Target, a nuclear transport factor 2 family protein from Amycolatopsis: MPAADAAHAYIDALLSHDASAVPLAADAHRVENGLPTGSSGADIRWQLENGPQYRVIDAIRDVTVTTDGDQADAHYLLDAGVLGVDLATTEITEHFDVRGGEIHYIEATITPVF

Starting nanobody, numbered sequentially along the chain: QVQLQESGGGLVQAGGSLRLSCAVSGIPLNPEIMYWYRQAPGKQRELVAIISIRGVTIYADSAKGRFTISRDNTKNTVYLQMDNLKPEDTAVYYCNALLLLRFYWGQGTQVTVSS

This is the structural model for those sequences.
């Protein structure tokens, strides 16, 4: 899977909670704001499908993805809310290392928007 | 790492008031969303109130008109002012936060309202 398509598949899963199309390698790992938050492809897939932190996402906006070879860099906004009431927005900058058509590394910087 | 610490619980007579606090430590960022939940003996945990980083609030029906959620972002602390307390408000009260798209929970503080 091309790096841009892999990044879009991951971002789509945050909102859909269906990670079946996300090309996660078995050895994939994820770091968010310097903290290891995903230790394998299976762990990350389970979180995308079942994580309560993703169930509060109402919308994903302003998605841009740029690529350089097997790397993709995404920028987007997440709106979080409950019962249709928007409560918060976060800004995501996210780097993907895609090798052999599979995601091996995800690094995110998550920033609150006031 | 990130920790949530509740305080301000205790024993109070019906009709009385308590102010719960929840301090967030371990990171110099304010949570996007803060929650208060409670769990009474023999009951499931239930939502009490929500406050966003922008100050938008949502209350459960049981809390409306009696409880007020607020936050002080300079102290990274959320509060629950509970007025006109009733015996049915007896529960362990839990602070919960959405911070950088992850949930964190406090250990809970006991509130006991005597008749």
């Amino acid at each position: 899977m091309p790096a841009a398509d892999a990044a879009h598949a991951y971002i789509d899963a945050l909102l859909s909670h269906d990670a079946s199309a996300v090309p996660l390698a078995a050895d994939a790992h994820r770091v968010e704001n310097g903290l290891p938050t995903g230790s394998s492809g299976a762990d990350i897939r389970w979180q995308l499908e079942n994580g309560p932190q993703y169930r509060v996402i109402d919308a994903i906006r302003d998605v841009t993805v740029t690529t350089d070879g097997d790397q993709a860099d995404a920028h987007y906004l997440l709106d979080a809310g409950v019962l249709g009431v928007d409560l918060a927005t976060t800004e995501i900058t996210e780097h993907f290392d895609v090798r052999g058509g599979e995601i091996h590394y995800i690094e995110a910087t998550i920033t609150p928007v006031f | 790492q990130v920790q949530l610490q509740e305080s301000g619980g205790g024993l109070v007579q019906a009709g009385g008031s308590l102010r719960l606090s929840c301090a967030v430590s371990g990171i110099p960022l304010n949570p996007e969303i803060m929650y208060w939940y409670r769990q009474a003996p023999g009951k499931q945990r239930e939502l009490v109130a929500i406050i966003s980083i922008r100050g938008v609030t949502i209350y459960a029906d049981s809390a409306k008109g009696r409880f007020t959620i607020s936050r002080d972002n300079t102290k990274n602390t959320v509060y629950l002012q509970m007025d006109n307390l009733k015996p049915e408000d007896t529960a362990v009260y839990y602070c919960n936060a959405l911070l950088l798209l992850r949930f964190y929970w406090g250990q809970g503080t006991q509130v006991t309202v005597s008749s």

All structures and outcomes here are computed predictions, and none has been confirmed by experiment.

## Round 1: positions 35, 53 and 102

The binder receives p.Tyr35Met/p.Ile53Val/p.Arg102Tyr. In CDR1, Tyr35 grazes the target's Val56, and in CDR2, Ile53 rests against its Phe114. Arg102, in CDR3, lies against target Thr37 and forms a salt bridge with target Glu32, although the target's like-charged Arg30 is close.

The combination is predicted to destabilize the complex, so the starting sequence remains the working design. The variant has no reliable pose from which to read contacts. Losing the salt bridge may matter, but the three substitutions cannot be separated.

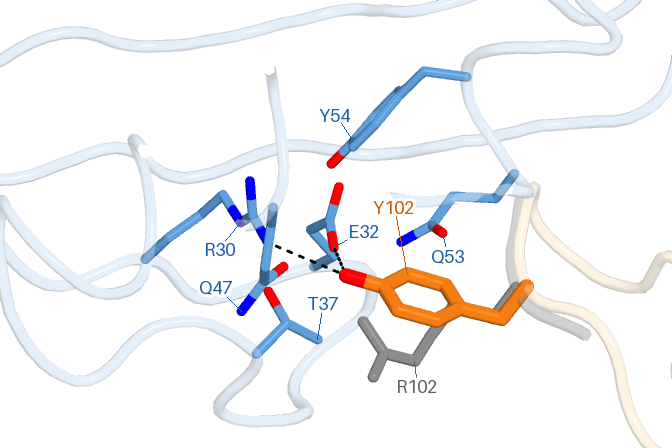
The site of p.Arg102Tyr with target Arg30, Glu32 and Thr37, showing the old side chain in gray, the new one in orange and target residues in blue. Throughout, dashed lines are the polar contacts of just the one model drawn; the text goes by what most predictions agree on, which may be fewer bonds.

## Round 2: positions 52, 101 and 102

Next comes p.Ser52Lys/p.Leu101Pro/p.Arg102Asn. Ser52 in CDR2 sits against target Leu87 and hydrogen-bonds to its backbone. Leu101 in CDR3 meets the target's Leu78 and Ile110, while Arg102 pairs with target Glu32.

This set is predicted to be severely damaging and is dropped. Again the binder cannot be placed with confidence. Lysine may be too long for the serine's site, proline restricts the loop backbone, and asparagine cannot make a salt bridge.

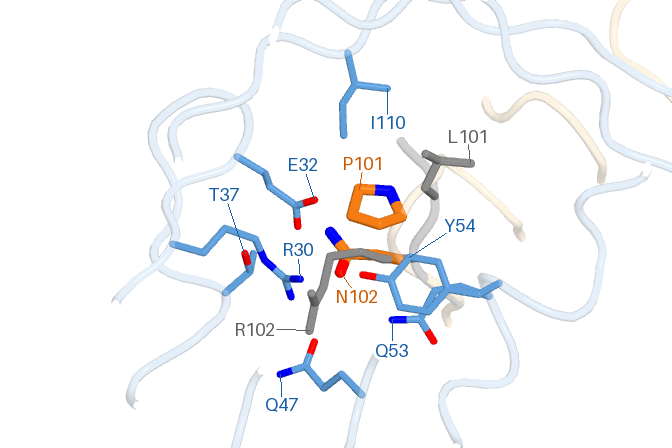
The substitutions p.Arg102Asn/p.Leu101Pro, laid onto the earlier design's pose, near target Arg30, Glu32, Thr37 and Ile110.

## Round 3: positions 29, 32 and 53

In p.Leu29Tyr/p.Glu32Ile/p.Ile53Val, two substitutions fall in CDR1. The binder's Leu29 has no persistent target contact, its Glu32 lies against target Ala88 and Thr90, and its Ile53 meets target Phe114.

Together they are predicted to stabilize the complex, and the variant becomes the working design. Tyr29 reaches target Asn33, while Ile32 and Val53 keep their predecessors' partners. Isoleucine plausibly suits the methyl groups of Ala88 and Thr90 better than a carboxylate, which is costly to strip of water. The added tyrosine contact may also contribute.

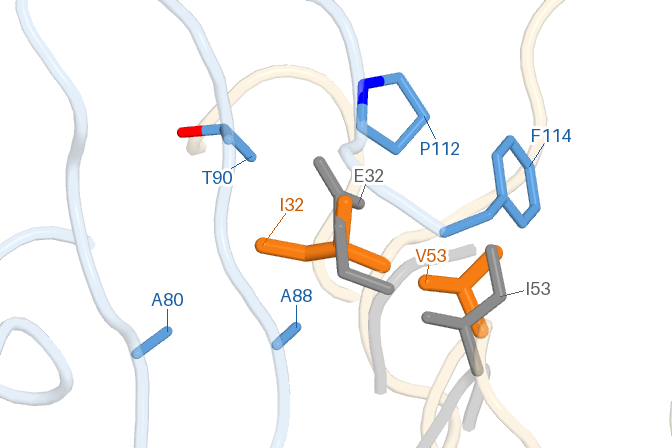
The substitutions p.Glu32Ile/p.Ile53Val with target Ala88, Thr90, Pro112 and Phe114.

## Round 4: position 30

The single substitution p.Asn30Pro replaces a CDR1 residue that makes no lasting contact with the target.

It is predicted to be tolerated, with essentially no change, and is not adopted. Pro30 settles against target Phe114, and binder Ile32 gains target Pro112. Proline often stacks well on aromatic rings, but here the extra contacts bring no evident benefit.

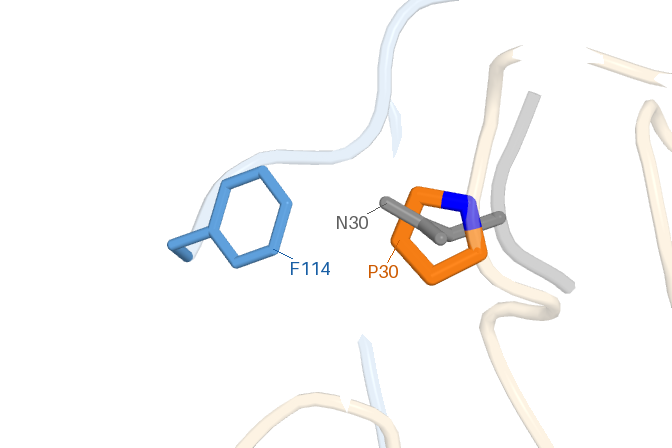
The substitution p.Asn30Pro beside target Phe114.

## Round 5: positions 30, 58 and 100

The proline returns in p.Asn30Pro/p.Ile58Val/p.Leu100Gly. Asn30 has no regular partner, Ile58 in CDR2 covers target Val85 and Leu87, and Leu100 in CDR3 contacts target Asn33 and Ile110.

The trio is predicted to stabilize the complex greatly, and all three carry forward. Pro30 meets target Pro112 and Phe114, Val58 retains only Val85, and Gly100 just brushes the leucine's former partners. Binder Ile32 trades target Thr90 for Pro112, and binder Leu98 leaves target Gln53.

Because proline alone is neutral, the gain probably needs one or both of the smaller side chains, perhaps together with the proline. Less bulk may let the loops seat more comfortably.

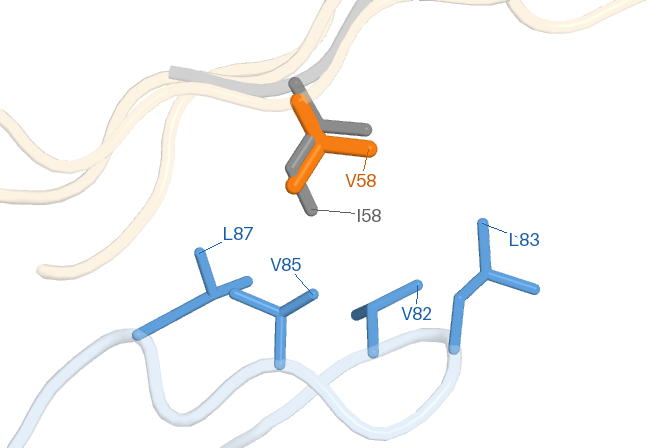
The substitution p.Ile58Val among target Val82, Val85 and Leu87.

## Round 6: position 35

With p.Tyr35Lys, a flexible, charged side chain replaces a binder ring that only skims target Val56 and Val82.

Lysine is predicted to be tolerated without improving matters, so the working design keeps tyrosine. Lys35 finds no stable partner, while binder Phe103 picks up target Val56. Position 35 appears to contribute little to the interface.

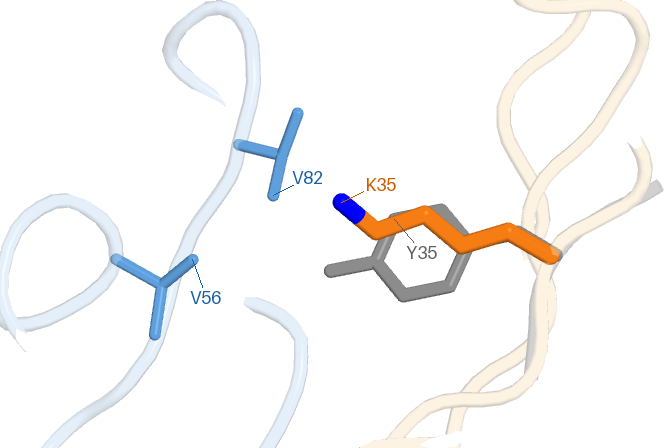
The substitution p.Tyr35Lys near target Val56 and Val82.

## Round 7: position 104

The substitution p.Tyr104Asp alters a CDR3 residue in marginal contact with target Leu35.

It is predicted to destabilize the complex sharply and is discarded. Asp104 has no consistent target contact. Binder Pro30 loses target Pro112 and binder Arg102 loses target Thr37, although the binder's Ile32 and Leu98 regain Thr90 and Gln53, respectively. These shifts do not readily explain so large an effect. The tyrosine may support the shape of CDR3, or a negative charge may be unwelcome here.

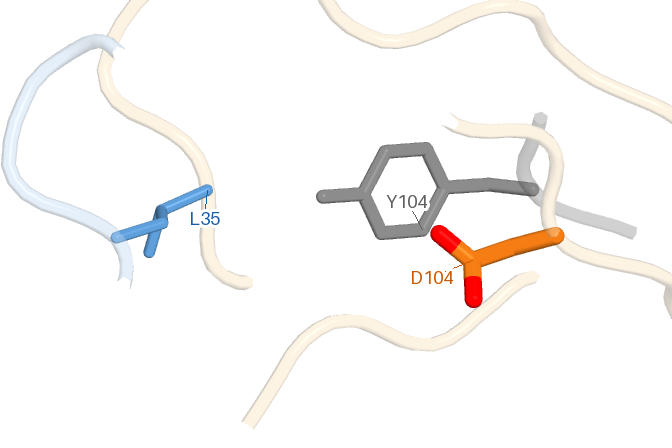
The substitution p.Tyr104Asp beside target Leu35.

## Round 8: positions 32, 33 and 54

This round tests p.Ile32Ala/p.Ile33Met/p.Arg54Ile. The binder's Ile32 touches target Pro112, and its Ile33 touches target Leu87. Arg54 in CDR2 forms a salt bridge with target Asp86, hydrogen-bonds to the Leu87 backbone and lies along Phe114.

The result is predicted to be highly damaging, and the working design stands. Ala32 hardly reaches target Ala88 and Thr90, Ile54 keeps only Phe114, and binder Pro30 loses Pro112. Met33 spreads across target Val56, Ala80 and Leu87, but this apparently cannot offset the thinner packing at 32 and the lost polar bonds at 54.

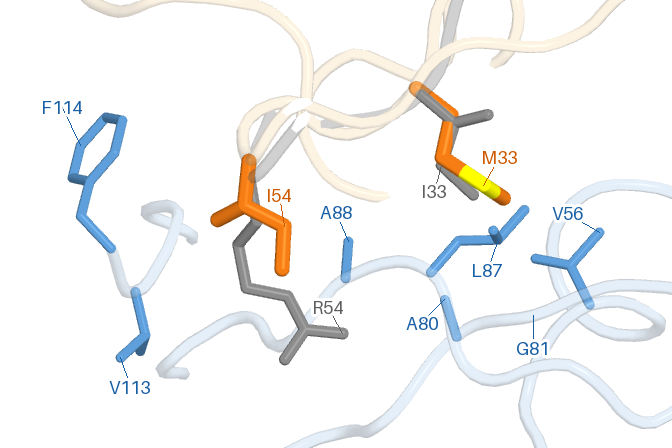
The substitutions p.Arg54Ile/p.Ile33Met with target Val56, Ala80, Leu87 and Phe114.

## Round 9: position 99

In CDR3, p.Leu99Gly removes a side chain that has no sustained contact with the target.

The substitution is predicted to be advantageous and joins the working design. Gly99 has no steady partner either; elsewhere, binder Ile32 recovers target Thr90 and binder Pro30 loses Pro112. The benefit is probably indirect. Glycine allows backbone angles that leucine disfavors, and a second glycine beside Gly100 may help CDR3 fit the target.

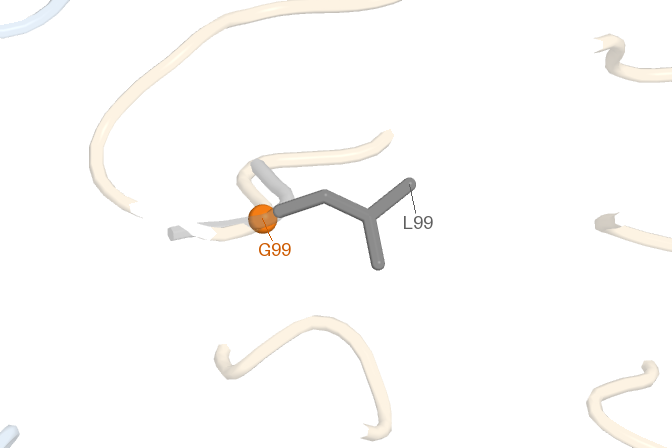
The site of p.Leu99Gly, with no target residue close enough to be drawn.

## Round 10: positions 52, 58 and 102

The next variant carries p.Ser52Ile/p.Val58Tyr/p.Arg102Ser. Ser52 hydrogen-bonds to the backbone of target Leu87, and Val58 contacts target Val85. Arg102 now lies against target Thr37, near Arg30, without its earlier salt bridge.

A large destabilization of the complex is predicted, and the set is rejected. No dependable pose emerges. Isoleucine lacks the serine's hydroxyl, tyrosine may crowd the Val85 site, and serine lacks arginine's reach, so any of the three could be responsible.

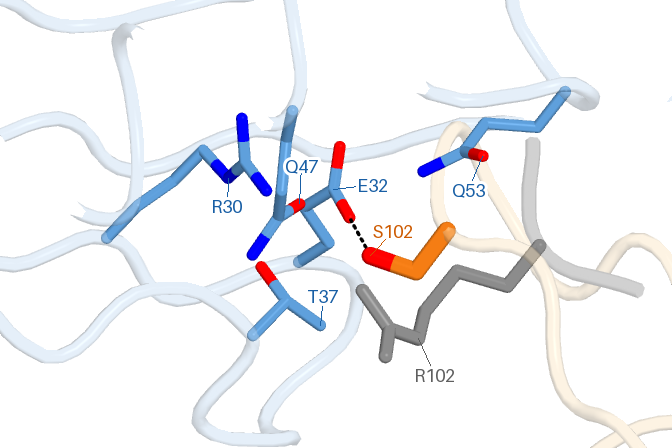
The substitution p.Arg102Ser near target Arg30, Glu32 and Thr37.

## Round 11: position 101

On its own, p.Leu101Ser puts a small polar residue where the binder's leucine nestles against target Leu78 and Ile110.

Serine is predicted to be damaging, so leucine stays. Ser101 hydrogen-bonds to target Arg30 and Glu32, makes backbone hydrogen bonds with Glu32 and Gln53, and touches Tyr54. Binder Arg54 regains its salt bridge with target Asp86, but binder Tyr29 loses Thr111 and Pro112, and Pro30 loses Phe114. The new hydrogen bonds, which largely replace bonds to water, probably cannot repay the lost hydrophobic packing.

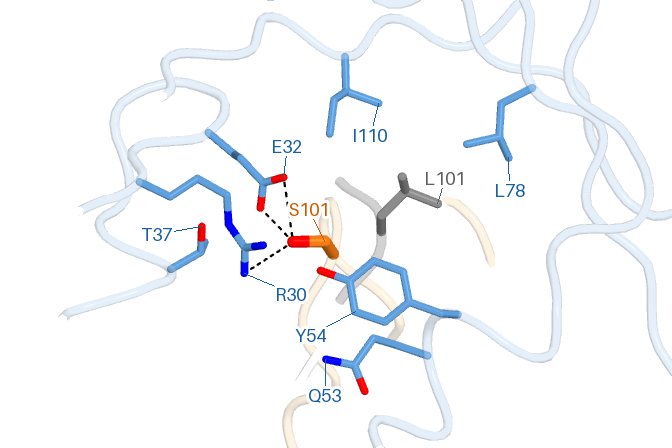
The substitution p.Leu101Ser among target Arg30, Glu32, Gln53, Tyr54, Leu78 and Ile110.

## Round 12: positions 29, 50 and 54

Here the binder takes p.Tyr29Leu/p.Ile50Asp/p.Arg54Ser. Tyr29 spans target Asn33, Thr111 and Pro112. In CDR2, Ile50 meets target Val82 and Arg54 leans on target Phe114.

These substitutions are predicted to destabilize the complex severely, and none is kept. Leu29 holds Thr111 and Pro112 but misses Asn33. Asp50 only grazes Val82 and Leu87, as Ser54 does Leu87 and Phe114. Binder Val58 gains Leu87, while Pro30 loses Phe114. A carboxylate facing nonpolar side chains is a likely cost, compounded by reduced coverage of Phe114.

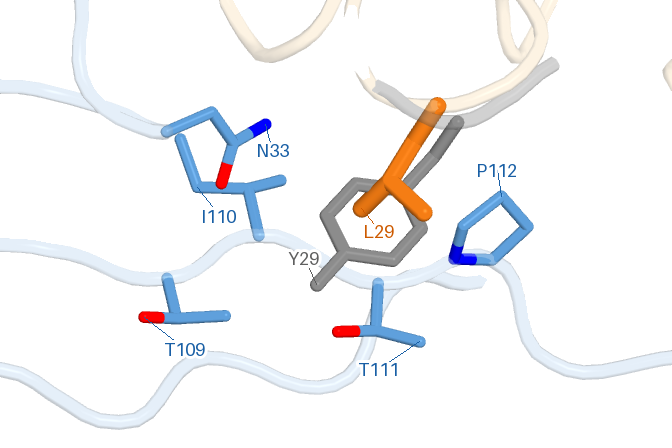
The substitution p.Tyr29Leu with target Asn33, Thr111 and Pro112.

## Round 13: positions 58, 101 and 103

The set p.Val58Glu/p.Leu101Lys/p.Phe103Ile changes three hydrophobic binder residues. Val58 faces target Val85, Leu101 faces Leu78 and Ile110, and Phe103 in CDR3 rests on the target's helical Pro52 and Gln53.

It is predicted to be very damaging, leaving the working design unchanged. The pose is too uncertain to assign contacts. Placing charges at two nonpolar sites is a plausible cause, and losing the aromatic ring may add to it.

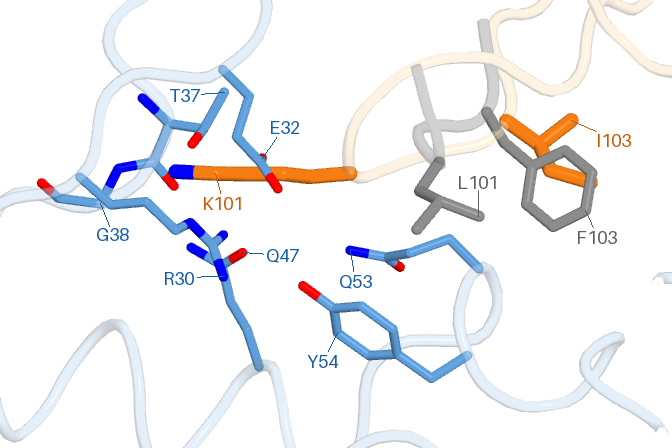
The substitutions p.Leu101Lys/p.Phe103Ile, laid onto the earlier design's pose, near target Arg30, Glu32, Gln53 and Tyr54.

## Round 14: position 35

The substitution p.Tyr35Trp enlarges a binder ring that now makes only glancing contact with target Val82.

Tryptophan is predicted to be tolerated, with about the same result as tyrosine, and is not carried forward. It too merely skims Val82. As with lysine, the position seems too peripheral for the difference to matter.

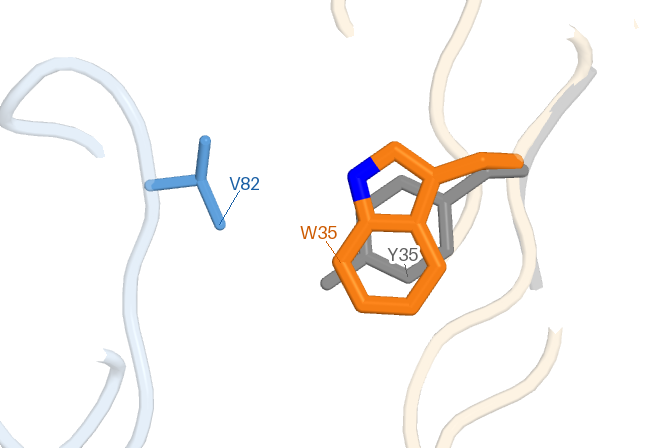
The substitution p.Tyr35Trp beside target Val82.

## Round 15: positions 30, 53 and 54

All three binder residues altered by p.Pro30Asn/p.Val53Leu/p.Arg54Ser contact target Phe114, and Val53 also touches Pro112.

The variant is predicted to destabilize the complex strongly and is set aside. Leu53 keeps both partners, but Asn30 has none that lasts and Ser54 only brushes target Leu87. Binder Tyr29 also loses Thr111 and Pro112. Uncovering Phe114 from two sides may loosen this end of the interface, though no single substitution can be blamed.

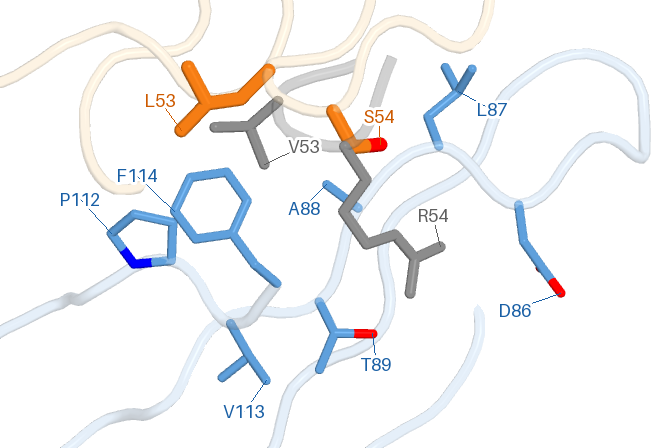
The substitutions p.Val53Leu/p.Arg54Ser with target Leu87, Pro112 and Phe114.

## Round 16: positions 32, 53 and 54

In p.Ile32Phe/p.Val53Ile/p.Arg54Met, every incoming residue is hydrophobic. The binder's Ile32 contacts target Ala88, Thr90 and Pro112, its Val53 contacts Pro112 and Phe114, and its Arg54 contacts Phe114.

The combination is predicted to be strongly damaging and is not retained. Phe32 leaves Ala88 and stretches over target Thr90, Ile110, Thr111 and Pro112. Ile53 and Met54 preserve the old contacts, but binder Pro30 loses Phe114. The larger ring may displace CDR1, and methionine lacks arginine's capacity for polar bonds.

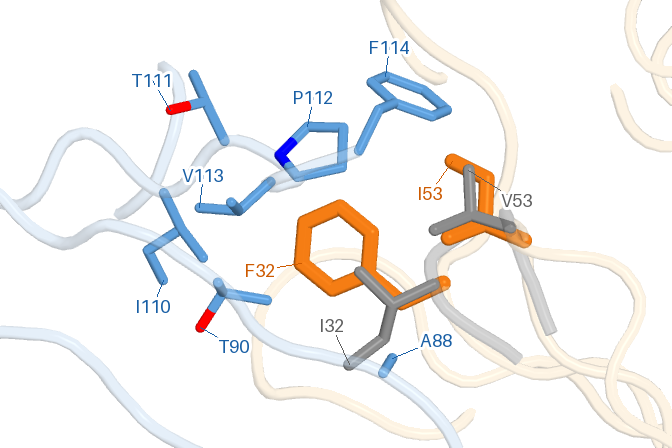
The substitutions p.Ile32Phe/p.Val53Ile among target Ala88, Thr90, Ile110, Pro112 and Phe114.

## Round 17: positions 30, 56 and 104

The substitutions p.Pro30Leu/p.Val56Ser/p.Tyr104Phe touch all three binder loops. Pro30 sits against target Phe114, Val56 in CDR2 against target Leu87, and Tyr104 lightly against target Leu35.

They are predicted to destabilize the complex markedly, so the working design stays. Leu30 still meets Phe114, but Ser56 scarcely reaches Leu87 and Phe104 has no steady partner. Binder Tyr29 loses Thr111 and Pro112. A less rigid CDR1, weaker coverage of Leu87 and the missing tyrosine hydroxyl are all possible causes.

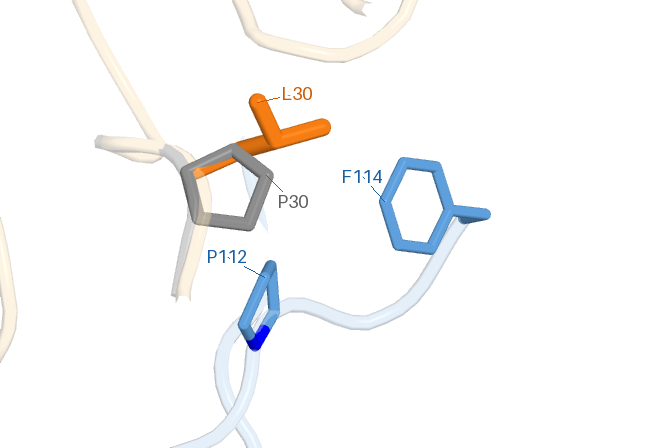
The substitution p.Pro30Leu near target Pro112 and Phe114.

## The resulting design

The best design is the one from round 9: QVQLQESGGGLVQAGGSLRLSCAVSGIPYPPIIMYWYRQAPGKQRELVAIISVRGVTVYADSAKGRFTISRDNTKNTVYLQMDNLKPEDTAVYYCNALGGLRFYWGQGTQVTVSS

It carries p.Leu29Tyr/p.Asn30Pro/p.Glu32Ile/p.Ile53Val/p.Ile58Val/p.Leu99Gly/p.Leu100Gly. Its modelled interface is confident, and the complex is predicted to be far more stable than at the start.

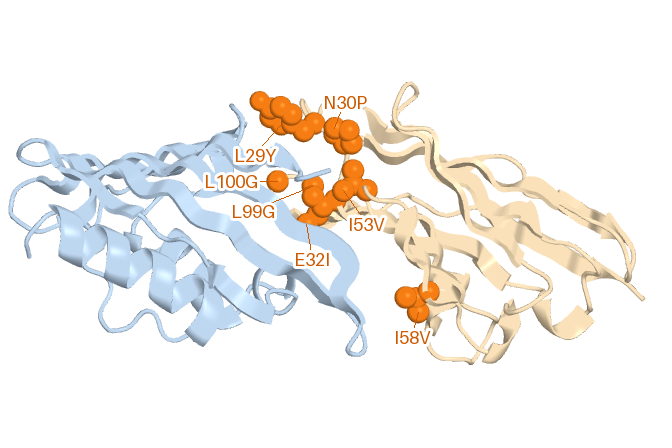
The whole final complex, with the target in pale blue, the binder in pale orange and the side chains that differ from the start as orange spheres.

## What this target wants

The predictions favor closely fitted, mostly nonpolar contacts. In CDR1, binder Tyr29 covers target Asn33, Thr111 and Pro112, while a medium-sized Ile32 fits Ala88, Thr90 and Pro112. Binder Pro30, Val53 and Arg54 surround target Phe114. The target's Val82, Val85 and Leu87 are met by aliphatic side chains at binder positions 33, 50, 56 and 58, with the small Ser52 hydrogen-bonding to the Leu87 backbone.

In CDR3, the predictions favor glycines at 99 and 100, a hydrophobic Leu101 against target Leu78 and Ile110, and an aromatic Phe103 on Pro52 and Gln53. The cases for Gly99, Leu101 and Tyr104 are clearest, since each rests on a single substitution. Every variant replacing Ser52, Arg54 or Arg102 fares worse, though always with other substitutions present. Position 35 accepts lysine or tryptophan without gain.

The predictions argue against serine at 101 and aspartate at 104 and, less directly, against charges at 50, 58 or 101 and a much smaller or larger residue at 32. Extra contacts alone are a poor guide, since the favored design gives up some of them as its side chains shrink.